Engineer: The target is a Sel1 repeat family protein from Magnetococcales: MKLRSLLLLAVLSFSAATEAGEAEHLRAQAEQGSRQAQFRLGELYFEGKEVAIDYAQALYWWRKAAEQNDPRAQNGVGTLYDHGKGVKKDYREAARWFRLAANQGHLMARRNLGWMHEKGQGFPVDRIKAYKWQMLAQMSRHPLAQPTLPLPCPLCDKLAKKMRPDEIAQARELALRWQPEDLEE

The starting design is a 63-residue minibinder: MTEEEKDNKERAEDILAELLAAKETGDKEKIKIDPRDPEAYKILRKYGEEDPEIAELLKEFVE

Where does it sit?

Analyst: Its first helix lies along the target's Trp115, Arg111, Leu155 and Pro154, and the following loop reaches the target's Arg141, Asn112, Asp82, His83 and Phe46. All structures and binding effects here are computed, not measured.

Engineer: Take the binder swaps Ala21Tyr + Asp27Trp. Ala21 rests against the target's Pro154, while Asp27 forms a salt bridge with its Arg141 and a hydrogen bond with its His142.

Analyst: The mutant ranks far lower than the start, with no reliable binding position. Crowding near the proline or the loss of the acid could be responsible.

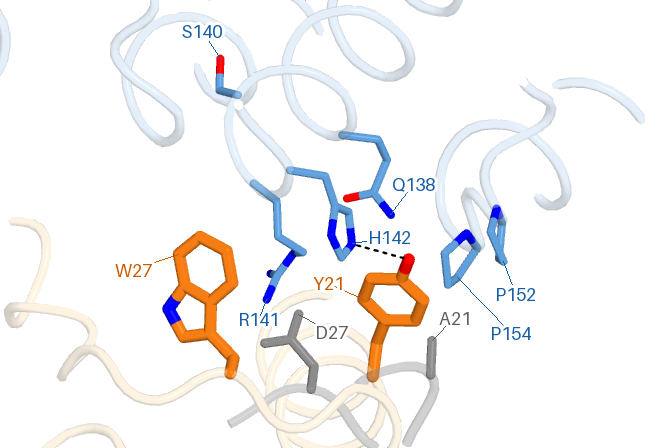
Ala21Tyr + Asp27Trp near Arg141, His142 and Pro154, with old side chains gray, new ones orange and target residues blue. Throughout, dashed lines are the polar contacts of just the one model drawn; the text counts only contacts that most of the models share.

Engineer: What about Arg11Val + Ile15Leu? Arg11 lies against the target's Trp115, and Ile15 grazes its Arg111.

Analyst: This ranks far worse than the start and cannot be placed with confidence. Valine may be too short to cover the tryptophan, and it suits helices poorly, but neither swap is isolated.

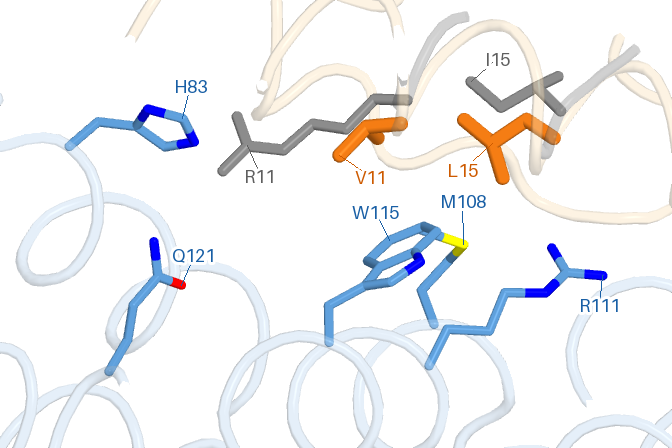
Arg11Val + Ile15Leu near the target's Arg111 and Trp115.

Engineer: And Pro38Phe + Leu57Ile? Pro38, in the second helix, brushes the target's Lys85. Leu57, in the third, has no lasting target contact.

Analyst: The pair outperforms the start in silico and becomes the running best. Phe38 meets the target's Phe46 and Glu47, and binder Lys32 gains a salt bridge with target Glu43. Ile57 stays off the interface, so the new ring is a plausible but unproven cause.

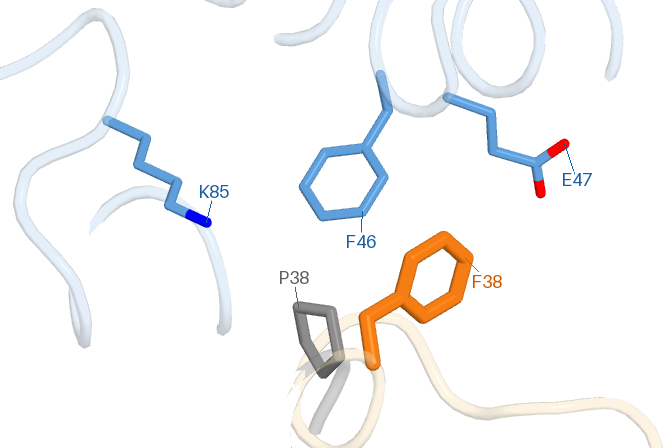
Pro38Phe beside the target's Phe46, Glu47 and Lys85.

Engineer: Next is Arg11Tyr + Ile15Ala, replacing the arginine on the target's Trp115 and the isoleucine near its Arg111.

Analyst: It ranks lower than the running best. Tyr11 keeps the tryptophan contact and hydrogen-bonds to the target's Arg111 and Asn112, while Ala15 only skims Arg111. However, the binder's loop loses contacts and its Asp14 nears the target's like-charged Glu118, which may outweigh the gains.

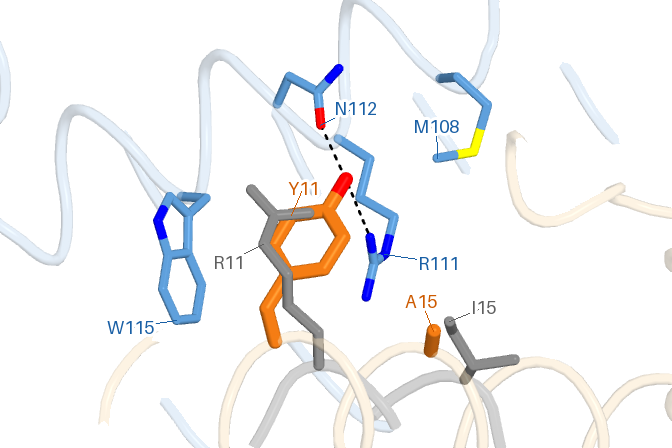
Arg11Tyr + Ile15Ala among the target's Arg111, Asn112 and Trp115.

Engineer: How does Glu18Asp fare? Glu18, in the first helix, touches the target's Leu155 and forms a salt bridge with its Arg111.

Analyst: It is predicted to bind more weakly than the running best. Asp18 only brushes the target's Gln138 and Pro154, and both it and binder Asp37 lose their bridges to Arg111. In this setting, the shorter acid seems to reach poorly.

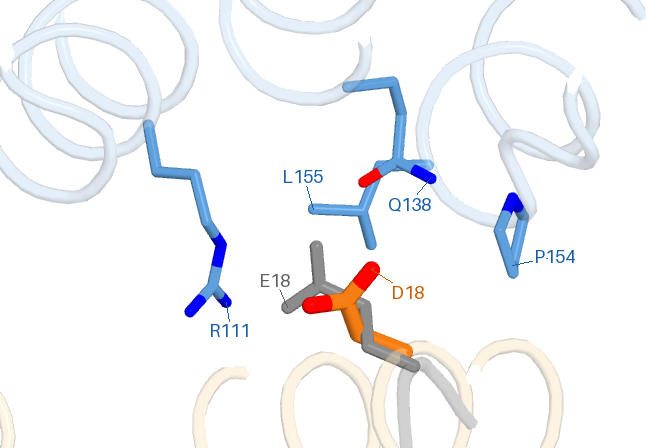
Glu18Asp with the target's Arg111, Gln138, Pro154 and Leu155.

Engineer: And Glu18Asp + Glu29Asp? Besides Glu18's contacts, this involves loop residue Glu29, which has a backbone hydrogen bond with the target's Arg141.

Analyst: The mutant underperforms the running best in silico. Asp18 does bridge to the target's Arg111 here, so it can reach. But the Leu155 contact, binder Asp37's bridge and the backbone bond all disappear, and any of these losses could matter.

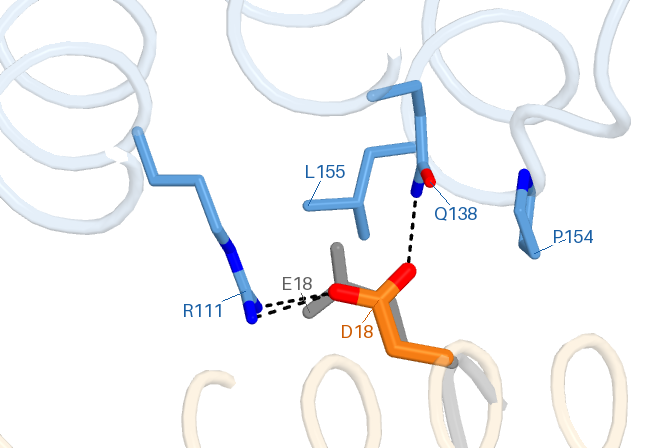
Glu18Asp near the target's Arg111 and Leu155.

Engineer: What does Arg36Lys do? This loop arginine forms a salt bridge with the target's Asp82, hydrogen-bonds to its Asn112 and Gln121, and touches its Thr79, His83 and Trp115.

Analyst: It ranks higher and is the new running best. Lys36 keeps the Asp82 bridge and touches His83 and Asn112, but gives up the rest. The contacts don't explain the gain; perhaps the slimmer tip fits more easily.

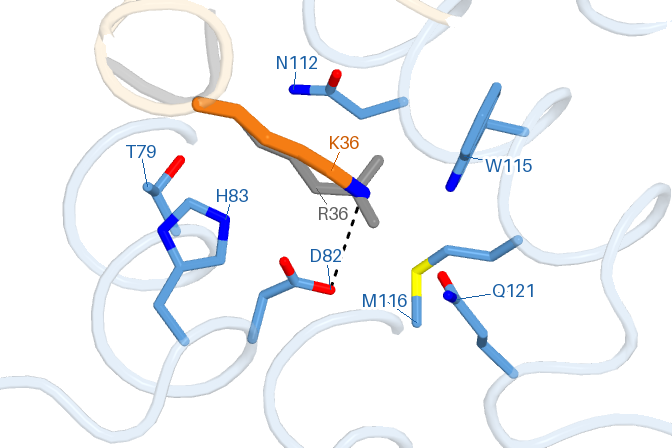
Arg36Lys among the target's Asp82, His83, Asn112 and Trp115.

Engineer: Consider Ala22Met, in the first helix, where alanine just reaches the target's Arg141.

Analyst: Binding is predicted to be tighter, so the swap joins the running best. Met22 also only grazes Arg141, although binder Glu10 now rests against target Lys158. No direct contact clearly accounts for the improvement.

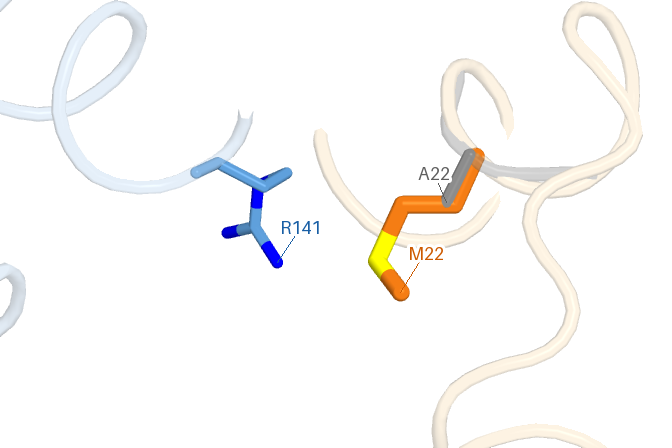
Ala22Met beside the target's Arg141.

Engineer: What about the reversal, Lys36Arg? The lysine pairs with the target's Asp82 and touches its His83 and Asn112.

Analyst: That ranks worse than the running best. Arg36 keeps the bridge and spreads to the target's Thr79, Phe98, Trp115 and Gln121, while binder Arg11 loses a hydrogen bond to target Asn112. Lysine comes out ahead in both directions, which suggests that fit matters more than breadth of contact here.

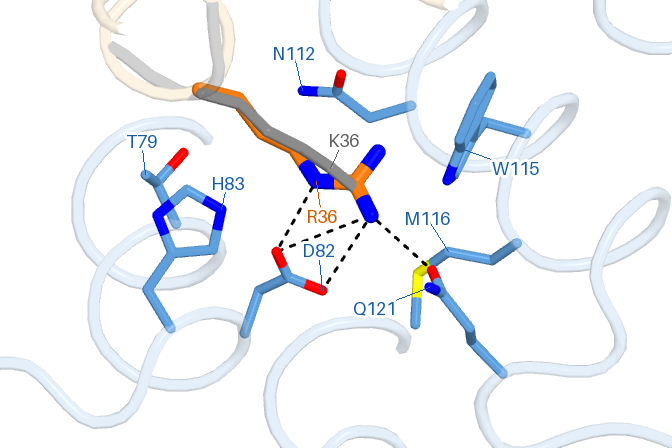
Lys36Arg among the target's Asp82, His83, Trp115 and Gln121.

Engineer: Now Ile15Asn + Glu18Asp. Ile15 skims the target's Arg111, while Glu18 bridges to it and touches target Leu155.

Analyst: Together they rank better and become the running best. Asn15 hydrogen-bonds to Arg111, and Asp18 bridges to both Arg111 and Arg141 while hydrogen-bonding to target Gln138. Binder Ala17 and Met22 settle against Pro154 and Arg141 respectively, though Asp37 loses its bridge. Since Asp18 fared worse earlier, it probably depends on its neighbors: Asn15, or the Met22 and Lys36 acquired since.

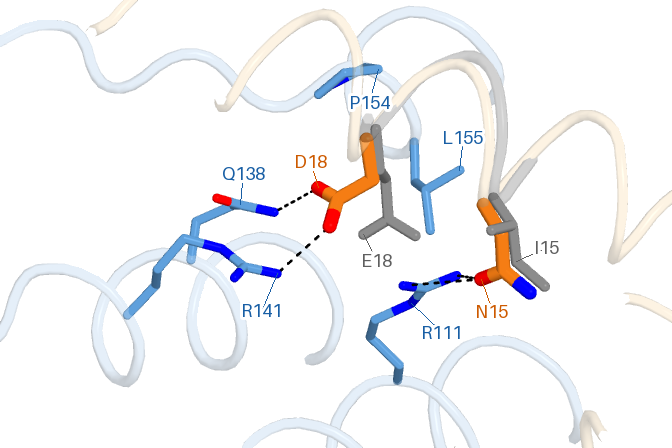
Ile15Asn + Glu18Asp with the target's Arg111, Gln138 and Arg141.

Engineer: And Lys32Arg, in the loop? Lys32 forms a salt bridge with the target's Glu43.

Analyst: It ranks about level with the running best and is not kept. Arg32 preserves the bridge but approaches the target's positive Arg40. Either base seems to serve.

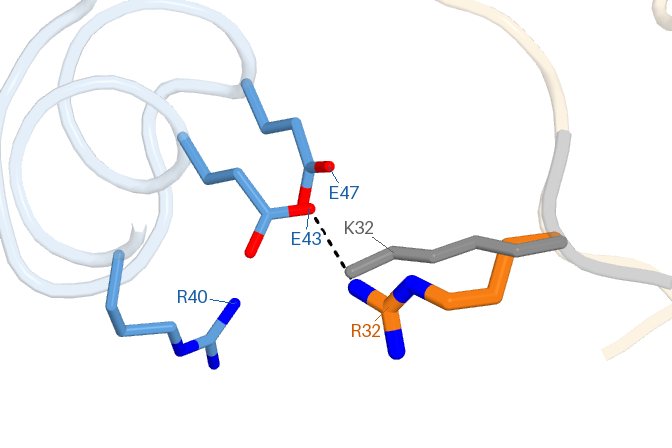
Lys32Arg near the target's Arg40 and Glu43.

Engineer: Take Glu10Asp + Phe38Leu. On the target, Glu10 touches Trp115, sits near Glu118, and bridges to Lys119 and Lys158. Phe38 contacts Phe46 and Glu47.

Analyst: Predicted binding is weaker than for the running best. Asp10 retains Trp115 and Lys119 but misses Lys158, Leu38 keeps only Phe46, and binder Lys36 leaves target His83. Shorter reach at either position could be the cost.

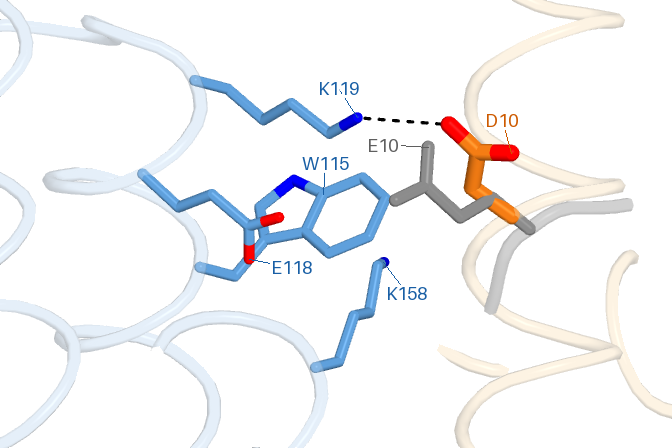
Glu10Asp near the target's Trp115, Lys119 and Lys158.

Engineer: What about Phe38Met alone, replacing the ring against the target's Phe46 and Glu47?

Analyst: The ranking is essentially unchanged, and the running best keeps phenylalanine. Met38 still covers Phe46, suggesting that neither an aromatic ring nor the Glu47 contact is essential.

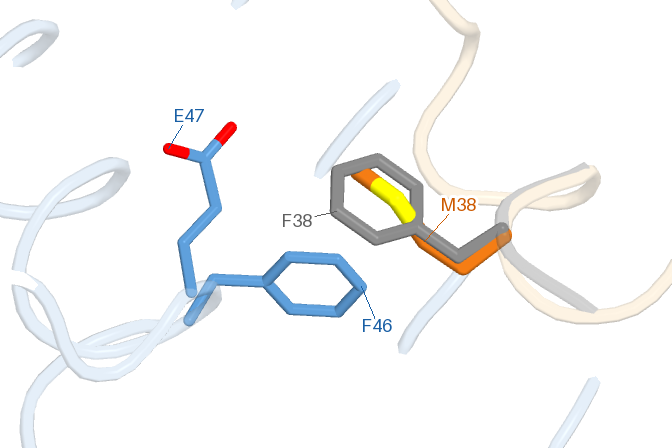
Phe38Met beside the target's Phe46 and Glu47.

Engineer: Then Ala21Gly + Asp37Ser? Ala21 sits on the target's Pro154, and loop residue Asp37 brushes its Met108.

Analyst: This underperforms the running best by a wide margin in silico, with no dependable placement. Glycine removes the methyl group against the proline and may loosen the helix, though the lost acid could also contribute.

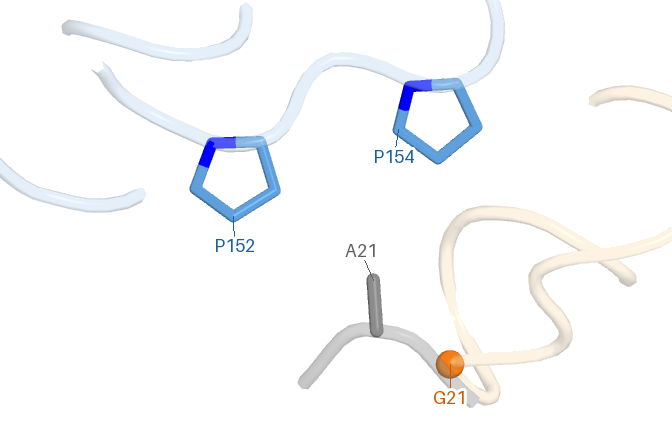
Ala21Gly near the target's Pro152 and Pro154.

Engineer: How about Glu10Trp + Arg11Gln? Both old residues touch the target's Trp115. Glu10 also bridges to its Lys119 and Lys158, and Arg11 hydrogen-bonds to its Asn112.

Analyst: The mutant ranks far lower than the running best, and its position is uncertain. Tryptophan cannot form salt bridges, and glutamine may cover Trp115 less well, but their effects cannot be separated.

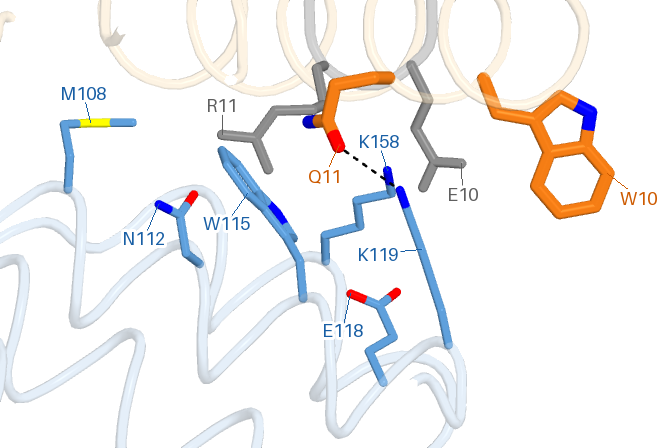
Glu10Trp + Arg11Gln near the target's Asn112, Trp115, Lys119 and Lys158.

Engineer: And Glu10Asn + Phe38Ile? Again, Glu10 pairs with the target's Lys119 and Lys158, and Phe38 meets its Phe46 and Glu47.

Analyst: It is predicted to bind much more weakly than the running best. Asn10 touches target Trp115 but loses both bridges, and Ile38 keeps only Phe46. Since Met38 tolerates losing Glu47, the missing charge is the likelier cause, although isoleucine's branched shape may add to it.

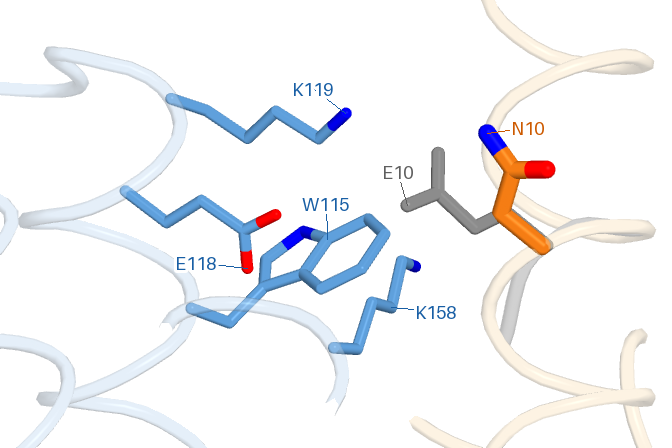
Glu10Asn near the target's Trp115, Lys119 and Lys158.

Engineer: Which design is best overall?

Analyst: The one carrying Ile15Asn + Glu18Asp + Ala22Met + Arg36Lys + Pro38Phe + Leu57Ile. It ranks far higher than the start, and its interface is confidently predicted.

Its sequence is: MTEEEKDNKERAEDNLADLLAMKETGDKEKIKIDPKDFEAYKILRKYGEEDPEIAEILKEFVE

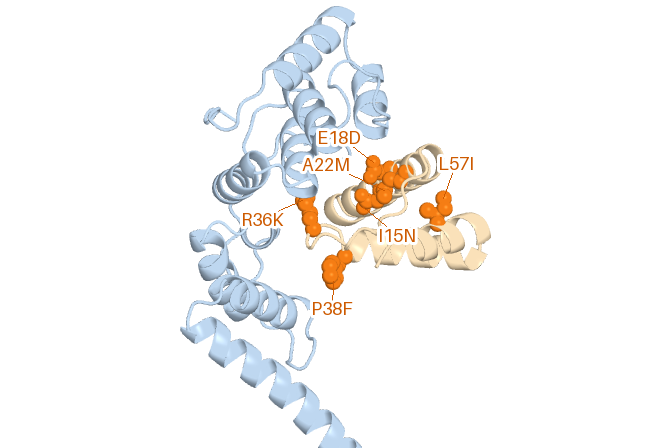
The final complex, with the target pale blue, the binder pale orange and side chains that differ from the start as orange spheres.

Engineer: What does this target want from a binder?

Analyst: The predictions favor a helix that offers acids to the target's basic residues: Glu10 for Lys119 and Lys158, Asp14 for Lys158, and Asp18 for Arg111 and Arg141, with Asn15 bonding to Arg111 alongside. They also favor binder Arg11 against the target's Trp115, a small Ala21 against its Pro154, and Met22 by its Arg141.

Beyond that helix, they favor lysine over arginine at binder position 36, facing target Asp82, and either base at 32, facing Glu43. Position 38 suits a long or aromatic hydrophobic side chain, methionine or phenylalanine, against target Phe46.

They argue against shortening position 18 without suitable neighbors. They also discourage shortening or neutralizing Glu10, replacing Arg11, and putting glycine or a bulky ring at 21, though those warnings all come from paired swaps.